Researcher: The target is a Trp-rich protein of the TIGR02450 family, or possibly one domain of it: MNRLNPRKLLLSKWTAAHPQRREKHFLVTELFCDEEGTVLDIELQAVLTRRCQRLSWQTLQNDSEWRMGWR

The starting binder is a nanobody, numbered sequentially along its chain: DVQLVESGGGSVQAGGSLRLSCAASGRTSGIFATAWFRQAPGKEREFVVAISRSSGSPSYADSVKGRFTISVDNAKDTVYLQMNSLKPEDTAVYYCAAFGYLDSTARIRQYWGLGTQVTVSS

Predicted starting complex, target first:
């Protein structure tokens, strides 16, 4: 499991362990918080396609699917 | 906006070295990271190296660690890639990419150069 501080995820770089649609490298481009400032979701942008998706930040904790940094 | 121009590509024998440059111009103050990607014929563009402005710590693809070194000259808004111990597998078009903010919108933009060819013969 990746040990993460969700408040520090903005602009972080990620590599999919099992790339789909020629999308391997990603950038966290936005954080989405609740009314109390708790991070719930992130926006993850594929670098090469620029496609964005909104995910729970905990998705990145799965180290079988997500590796920290661009590799 | 931001324009990136790569230079320094060419042909070398295996084991040789090349130094690539990526000169940035325009509104470069918003750039927070710069990277090199490469694309060999018939293959998808792949990551080579990135460096962030804030940390200054580079990260390298496993295939180039120990052989390639990224450096920055902030006075010239230029990023360099020193490529040593080149292999035929390093043959590709090398693209510079920069990642930055567009003014106060806080929207992240990607800027890409047109690429420079590197050819490594055995």
């Amino acid at each position: 499991m990746n040990r993460l501080n969700p408040r520090k995820l903005l602009l972080s770089k990620w590599t999919a362990a099992h790339p789909q649609r020629r999308e391997k490298h990603f950038l966290v481009t936005e954080l989405f918080c609740d009314e109390e400032g708790t991070v719930l979701d992130i926006e993850l942008q594929a670098v090469l396609t620029r496609r964005c998706q909104r995910l729970s930040w905990q998705t990145l904790q799965n180290d079988s699917e997500w590796r920290m940094g661009w590799r | 906006d931001v324009q990136l121009v790569e230079s320094g590509g060419g042909s070398v024998q295996a084991g040789g070295s090349l130094r690539l440059s990526c000169a940035a111009s325009g509104r470069t103050s918003g750039i927070f990271a710069t990277a090199w990607f490469r694309q060999a014929p018939g293959k998808e563009r792949e990551f080579v190296v990135a460096i962030s402005r804030s940390s200054g710590s580079p990260s390298y693809a496993d295939s180039v660690k120990g052989r390639f070194t990224i450096s920055v000259d902030n006075a010239k808004d230029t990023v360099y890639l020193q490529m040593n111990s080149l292999k035929p597998e390093d043959t590709a078009v090398y693209y510079c990419a920069a990642f930055g903010y567009l003014d106060s919108t806080a929207r992240i933009r990607q800027y890409w150069g047109l690429g420079t060819q590197v050819t490594v013969s055995s």

Where is the site?

Modeller: It spans target strands bearing Leu11, Lys13, Leu27 and Arg50, and loops bearing Val47, Leu48 and Trp70. All structures and outcomes here are computed, and none has been checked by experiment.

Researcher: Take A35V/A50N/I108L. The binder's Ala35 grazes target Trp70, Ala50 rests on it, and Ile108 meets target Leu11, Leu27 and Thr29.

Modeller: This candidate is predicted to destabilize the complex. No reliable pose emerges, so the cause is unclear.

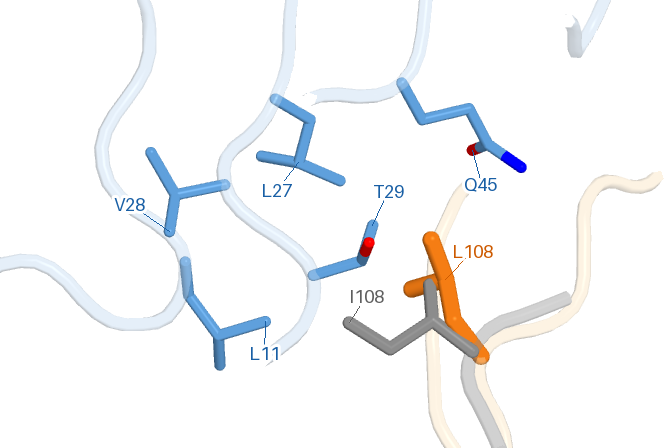
I108L near target Leu11, Leu27 and Thr29, with old side chains gray, new ones orange and target residues blue. Each close-up shows one of several predicted models, with close polar atoms joined by dashes; the text goes by what most predictions agree on, which may be fewer bonds.

Researcher: What about Q110D? In CDR3, Gln110 hydrogen-bonds to the target's Gln45, Arg50 and Val47 backbone.

Modeller: Strong destabilization is predicted, with no dependable pose. The shorter aspartate probably cannot reproduce those bonds in this setting.

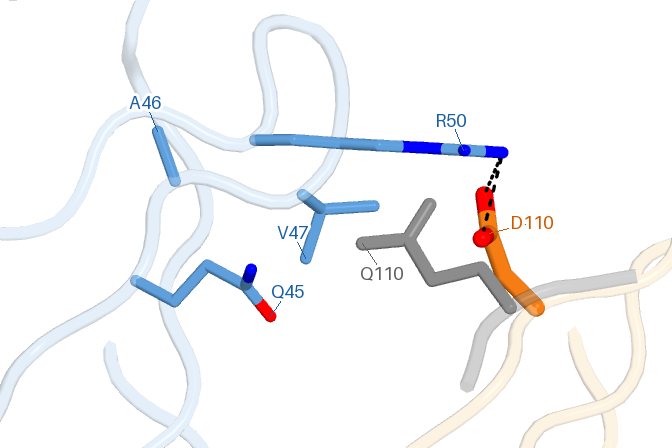
Q110D beside target Gln45, Val47 and Arg50.

Researcher: And F32W/S52G/Y101F/I108E? Binder Phe32, Tyr101 and Ile108 all contact target Leu11, while Ser52 brushes target Lys13.

Modeller: The complex is predicted to be much less stable, and its arrangement is uncertain. A charge at binder position 108 may suit the nearby leucines poorly, but four replacements share the result.

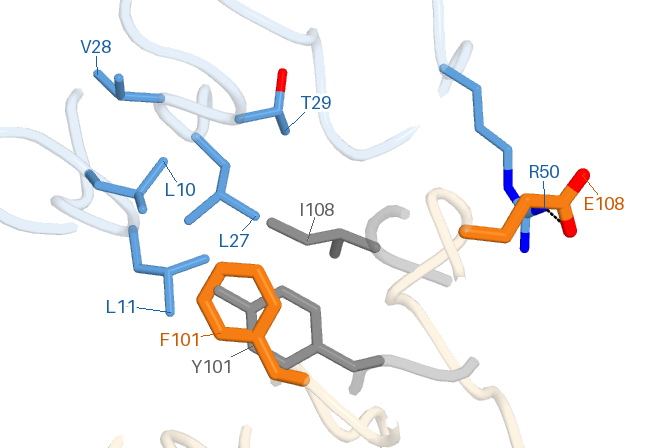
I108E/Y101F near target Leu11, Leu27 and Thr29.

Researcher: How does A106G fare? Ala106, in CDR3, has no lasting target contact.

Modeller: It is predicted to stabilize the complex and becomes the working design. Gly106 makes no steady contact either, and binder Ile108 loses target Leu27, so contacts don't explain the gain. Glycine may let the loop relax.

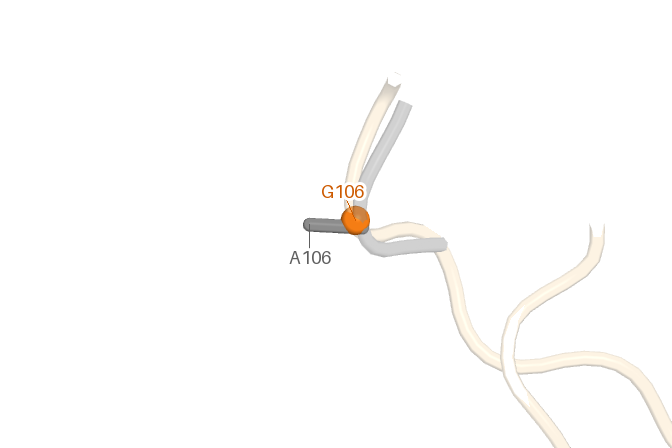
A106G, with no target residue close enough to draw.

Researcher: Consider A33D/A35E/S52E/Y101S. Binder Ala33 and Ser52 skim target Lys13, Ala35 skims target Trp70, and Tyr101 lies against target Leu11.

Modeller: The prediction is a large destabilization, without a trustworthy pose. Binder position 35 usually faces the nanobody's core, where a charge could be costly.

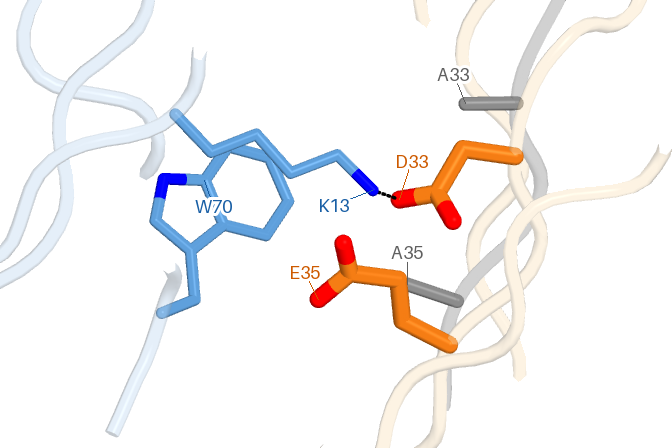
A35E/A33D near target Lys13 and Trp70.

Researcher: What of A50L/S52R/F99A/I108V? Binder Ala50 contacts target Trp70, Ser52 grazes Lys13, Phe99 covers Val47 and Trp70, and Ile108 meets Leu11 and Thr29.

Modeller: Together they are predicted to destabilize the complex severely, leaving its geometry unresolved. Removing the binder's ring at 99 may uncover hydrophobic surface, and Arg52 could repel target Lys13.

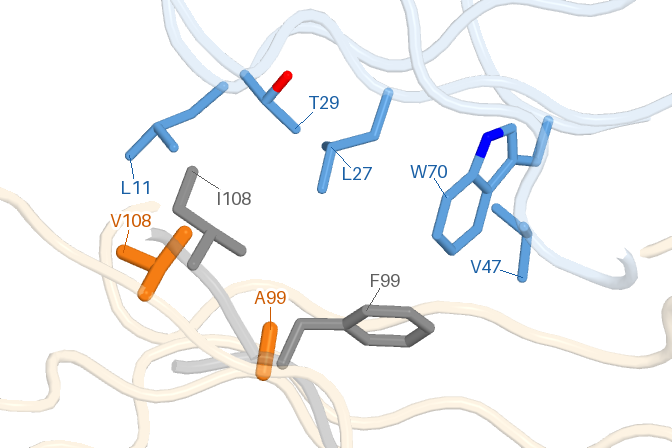
I108V/F99A laid onto the earlier pose, near target Leu11, Thr29, Val47 and Trp70.

Researcher: Now A33Q/Y101R/L102D/I108V. Binder Ala33 just reaches target Lys13, Tyr101 and Ile108 touch Leu11, Ile108 also touches Thr29, and Leu102 has no steady partner.

Modeller: A more stable complex is predicted, and all four carry forward. Binder Gln33 hydrogen-bonds to target Lys13 and lies against it and Trp70, plausibly thanks to its longer reach. Binder Arg101 only grazes target Leu10 and Leu11, Val108 keeps just Thr29, Asp102 stays free, and Trp112 loses Val47.

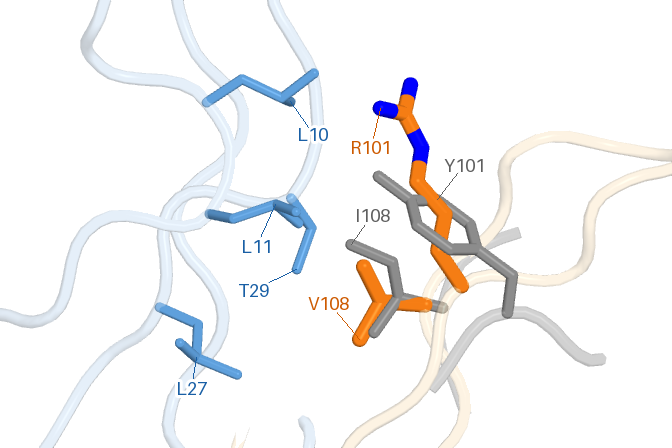
I108V/Y101R near target Leu10, Leu11 and Thr29.

Researcher: And F32L/A35L/F99L? Binder Phe32 covers target Leu11 and Leu27, Ala35 brushes Trp70, and Phe99 spans Leu27, Val47 and Trp70.

Modeller: Predicted stability falls sharply, and no convincing pose remains. Leucines may fill this hydrophobic patch less well than broad rings.

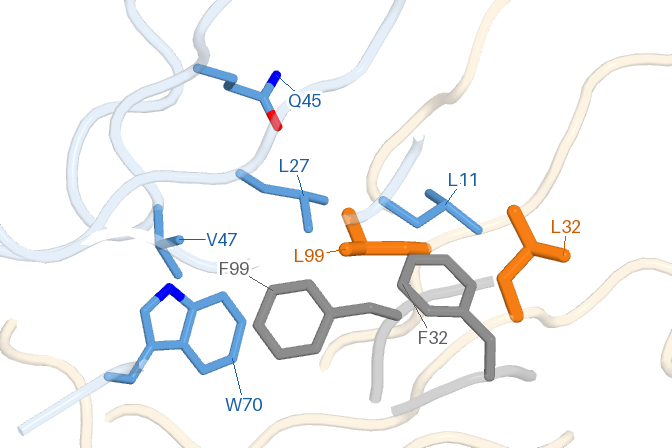
F99L/F32L near target Leu11, Leu27, Val47 and Trp70.

Researcher: Take R101L/R107K/Q110D. Binder Arg101 skims target Leu10 and Leu11, Arg107 forms salt bridges with Glu30 and Glu43, and Gln110 bonds to Gln45, Val47 and Arg50.

Modeller: This set is predicted to destabilize the complex. Binder Leu101 settles on target Leu11, Lys107 keeps only Glu30, Asp110 pairs with Arg50, and Glu44 gains a salt bridge to Arg22. These gains may not repay the lost polar bonds.

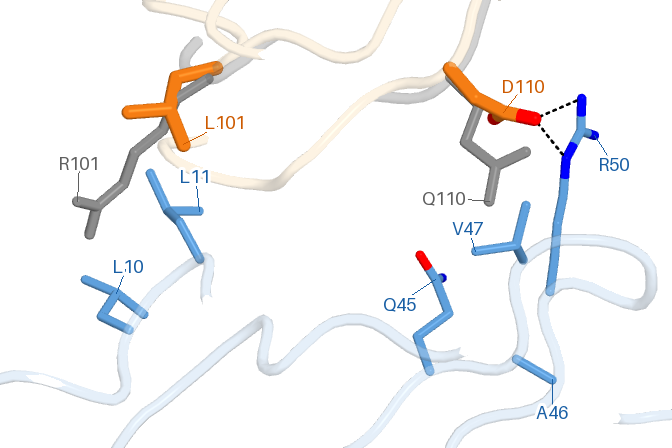
Q110D/R101L near target Leu11, Gln45 and Arg50.

Researcher: What about F32L/F99L/R101Y/V108A? The binder's two phenylalanines cover target Leu11, Leu27, Val47 and Trp70, Arg101 grazes Leu10 and Leu11, and Val108 touches Thr29.

Modeller: The complex is predicted to be greatly destabilized, with no clear pose. Both rings are gone again, which suggests that at least one matters.

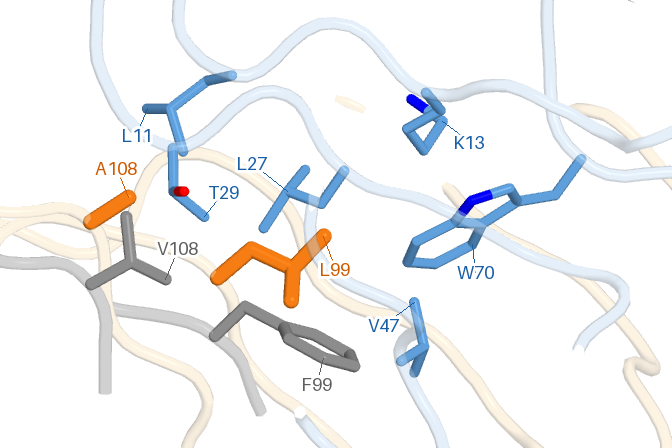
F99L/V108A near target Leu27, Thr29, Val47 and Trp70.

Researcher: How about Q33R/A35V/R107T? Binder Gln33 bonds to target Lys13, Ala35 skims Trp70, and Arg107 pairs with Glu30 and Glu43.

Modeller: Marked destabilization is predicted, and the binder cannot be placed reliably. Its Arg33 might repel target Lys13, or Val35 might crowd the core.

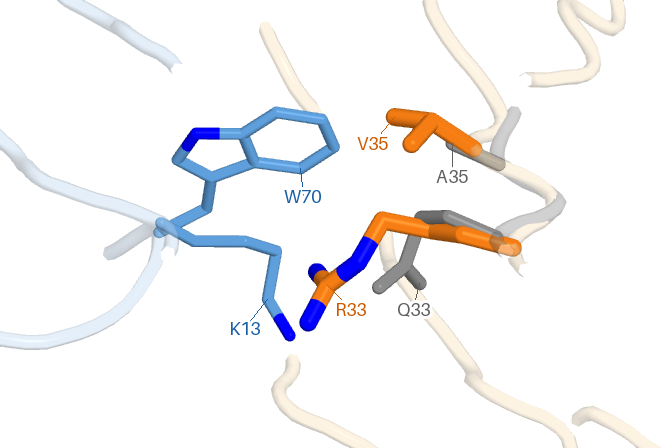
Q33R/A35V laid onto the earlier pose, near target Lys13 and Trp70.

Researcher: Consider F32K/Q33E/R101M/Q110Y. Binder Phe32 rests on target Leu11 and Leu27, Gln33 bonds to Lys13, Arg101 brushes Leu10 and Leu11, and Gln110 bonds to Gln45, Val47 and Arg50.

Modeller: These are predicted to destabilize the complex heavily. Binder Glu33 forms a salt bridge with target Lys13, and Met101 and Tyr110 add packing. However, binder Lys32 loses target Leu27, and Tyr110 makes none of glutamine's hydrogen bonds. Those losses probably outweigh the extra contact.

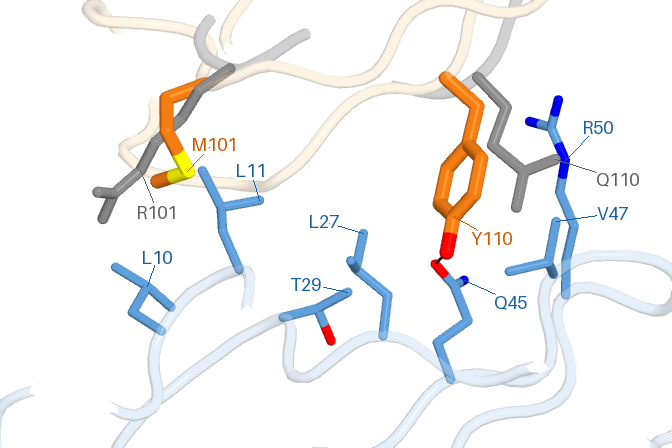
Q110Y/R101M near target Leu11, Leu27, Val47 and Arg50.

Researcher: And T34M/F99W/R107H/Q110D? Binder Thr34 has no steady partner, Phe99 spans target Leu27, Val47 and Trp70, Arg107 pairs with Glu30 and Glu43, and Gln110 bonds to Gln45, Val47 and Arg50.

Modeller: The candidate is predicted to stabilize the complex and becomes the working design. Binder Trp99 covers the same patch with a larger ring, and Asp110 forms a salt bridge with target Arg50. Binder Met34 and His107 make no lasting contact, so the bridges to the target's glutamates seem dispensable. Given its earlier results, Q110D apparently depends on its surroundings.

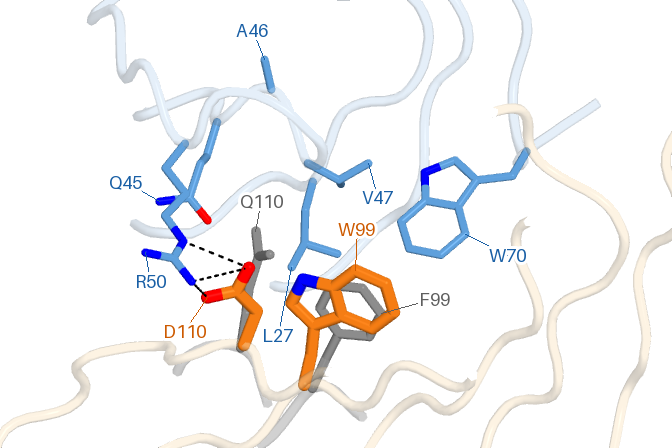
Q110D/F99W near target Leu27, Val47, Arg50 and Trp70.

Researcher: What of Q33L/P58T/W99F/R109S? Binder Gln33 contacts target Lys13 and Trp70, Trp99 spans Leu27, Val47 and Trp70, and Pro58 and Arg109 lack steady partners.

Modeller: Predicted stability is essentially unchanged, so the working design stays. Binder Leu33 keeps the packing without the hydrogen bond, and Phe99 keeps all three partners. Binder Phe37 gains target Trp70 and Trp112 regains Val47, perhaps compensating. Either ring seems acceptable at 99.

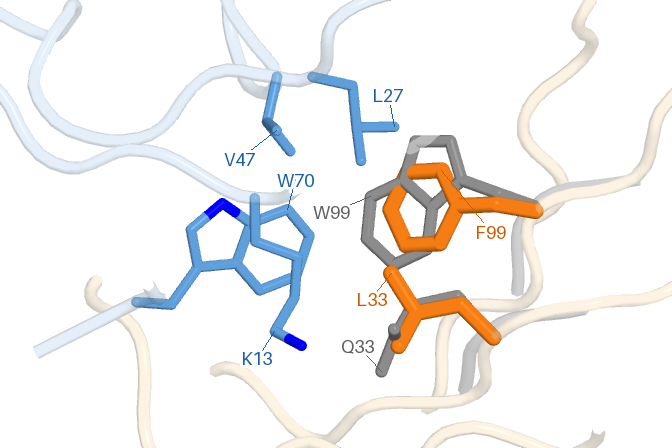
W99F/Q33L near target Lys13, Leu27, Val47 and Trp70.

Researcher: Take F32W/R101Q/V108L/D110K. Binder Phe32 meets target Leu11 and Leu27, Arg101 now rests on Leu11, Val108 touches Thr29, and Asp110 pairs with Arg50.

Modeller: A steep loss of stability is predicted, with no credible pose. Binder Lys110 would put like charge beside target Arg50, and Trp32 may be too bulky.

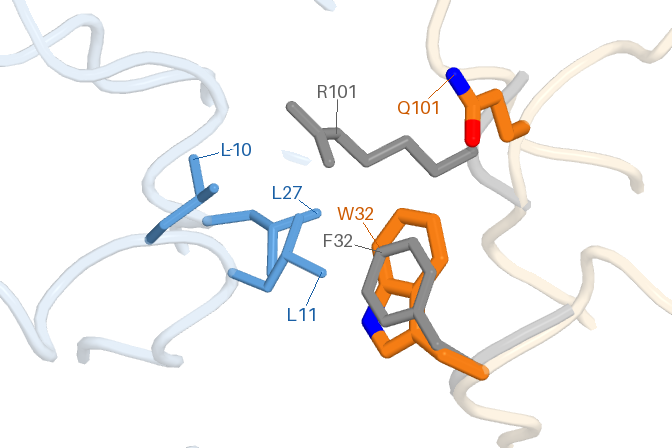
F32W/R101Q laid onto the earlier pose, near target Leu10, Leu11 and Leu27.

Researcher: And F32Y alone? In CDR1, Phe32 sits against target Leu11 and Leu27.

Modeller: It is predicted to destabilize the complex. Binder Tyr32 keeps only target Leu11, while Gln33 loses Trp70 and Arg101 loses Leu11. The added hydroxyl probably fits poorly among the leucines and shifts its neighbours.

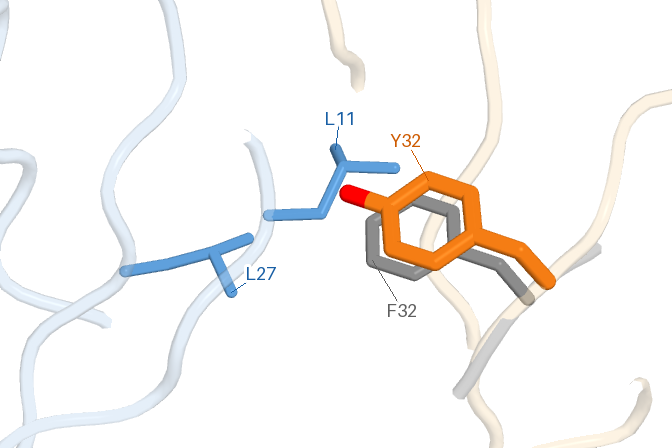
F32Y beside target Leu11 and Leu27.

Researcher: What about A50V/S52E/G100S? In CDR2, Ala50 contacts target Trp70, while binder Ser52 and Gly100 currently have no steady partner.

Modeller: Stabilization is predicted, and all three are kept. Binder Val50 touches target Lys13 and Trp70, Glu52 forms a salt bridge with Lys13, and Ser100 stays free. Binder Trp112 gains target Val47, while Gln33 loses its packing but retains its hydrogen bond. Better enclosure of the target's lysine may explain the gain, though no replacement is isolated.

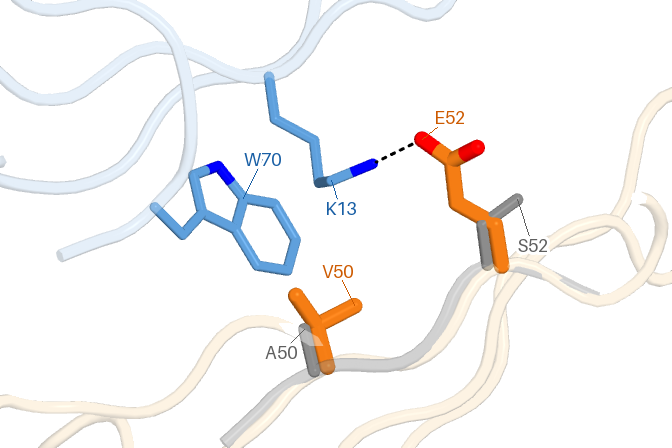
A50V/S52E beside target Lys13 and Trp70.

Researcher: Which design is best overall?

Modeller: That one, with a confidently modelled interface and a complex predicted to be far more stable than the start. It carries A33Q/T34M/A50V/S52E/F99W/G100S/Y101R/L102D/A106G/R107H/I108V/Q110D, giving: DVQLVESGGGSVQAGGSLRLSCAASGRTSGIFQMAWFRQAPGKEREFVVVIERSSGSPSYADSVKGRFTISVDNAKDTVYLQMNSLKPEDTAVYYCAAWSRDDSTGHVRDYWGLGTQVTVSS

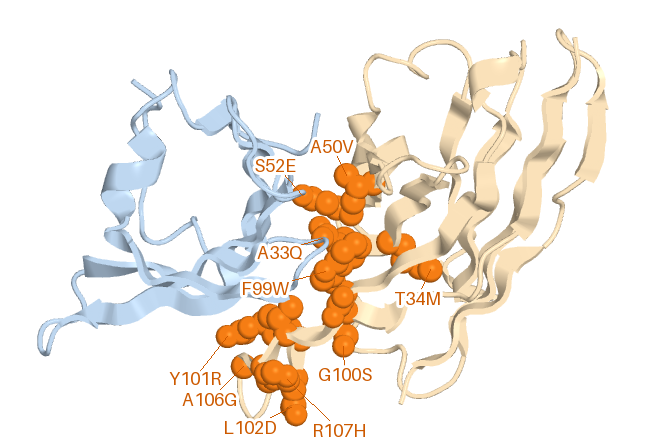
The final complex, with the target pale blue, the binder pale orange and changed side chains as orange spheres.

Researcher: What does this target want from a binder?

Modeller: The predictions favor hydrophobic cover over the target's Leu11, Leu27, Val47 and Trp70, supplied by phenylalanine at binder position 32, tryptophan or phenylalanine at 99, and valine at 50. The binder's unchanged framework residues Phe37, Phe47 and Trp112 extend that cover.

Target Lys13 suits binder Gln33 and Glu52. Target Arg50 suits glutamine at binder position 110, or aspartate in some backgrounds. Glycine is favored at binder position 106.

Avoid tyrosine at binder position 32. On weaker evidence from combined replacements, also avoid other changes there, enlarging Ala35, losing the ring at 99, and placing positive charges opposite the target's Lys13 or Arg50.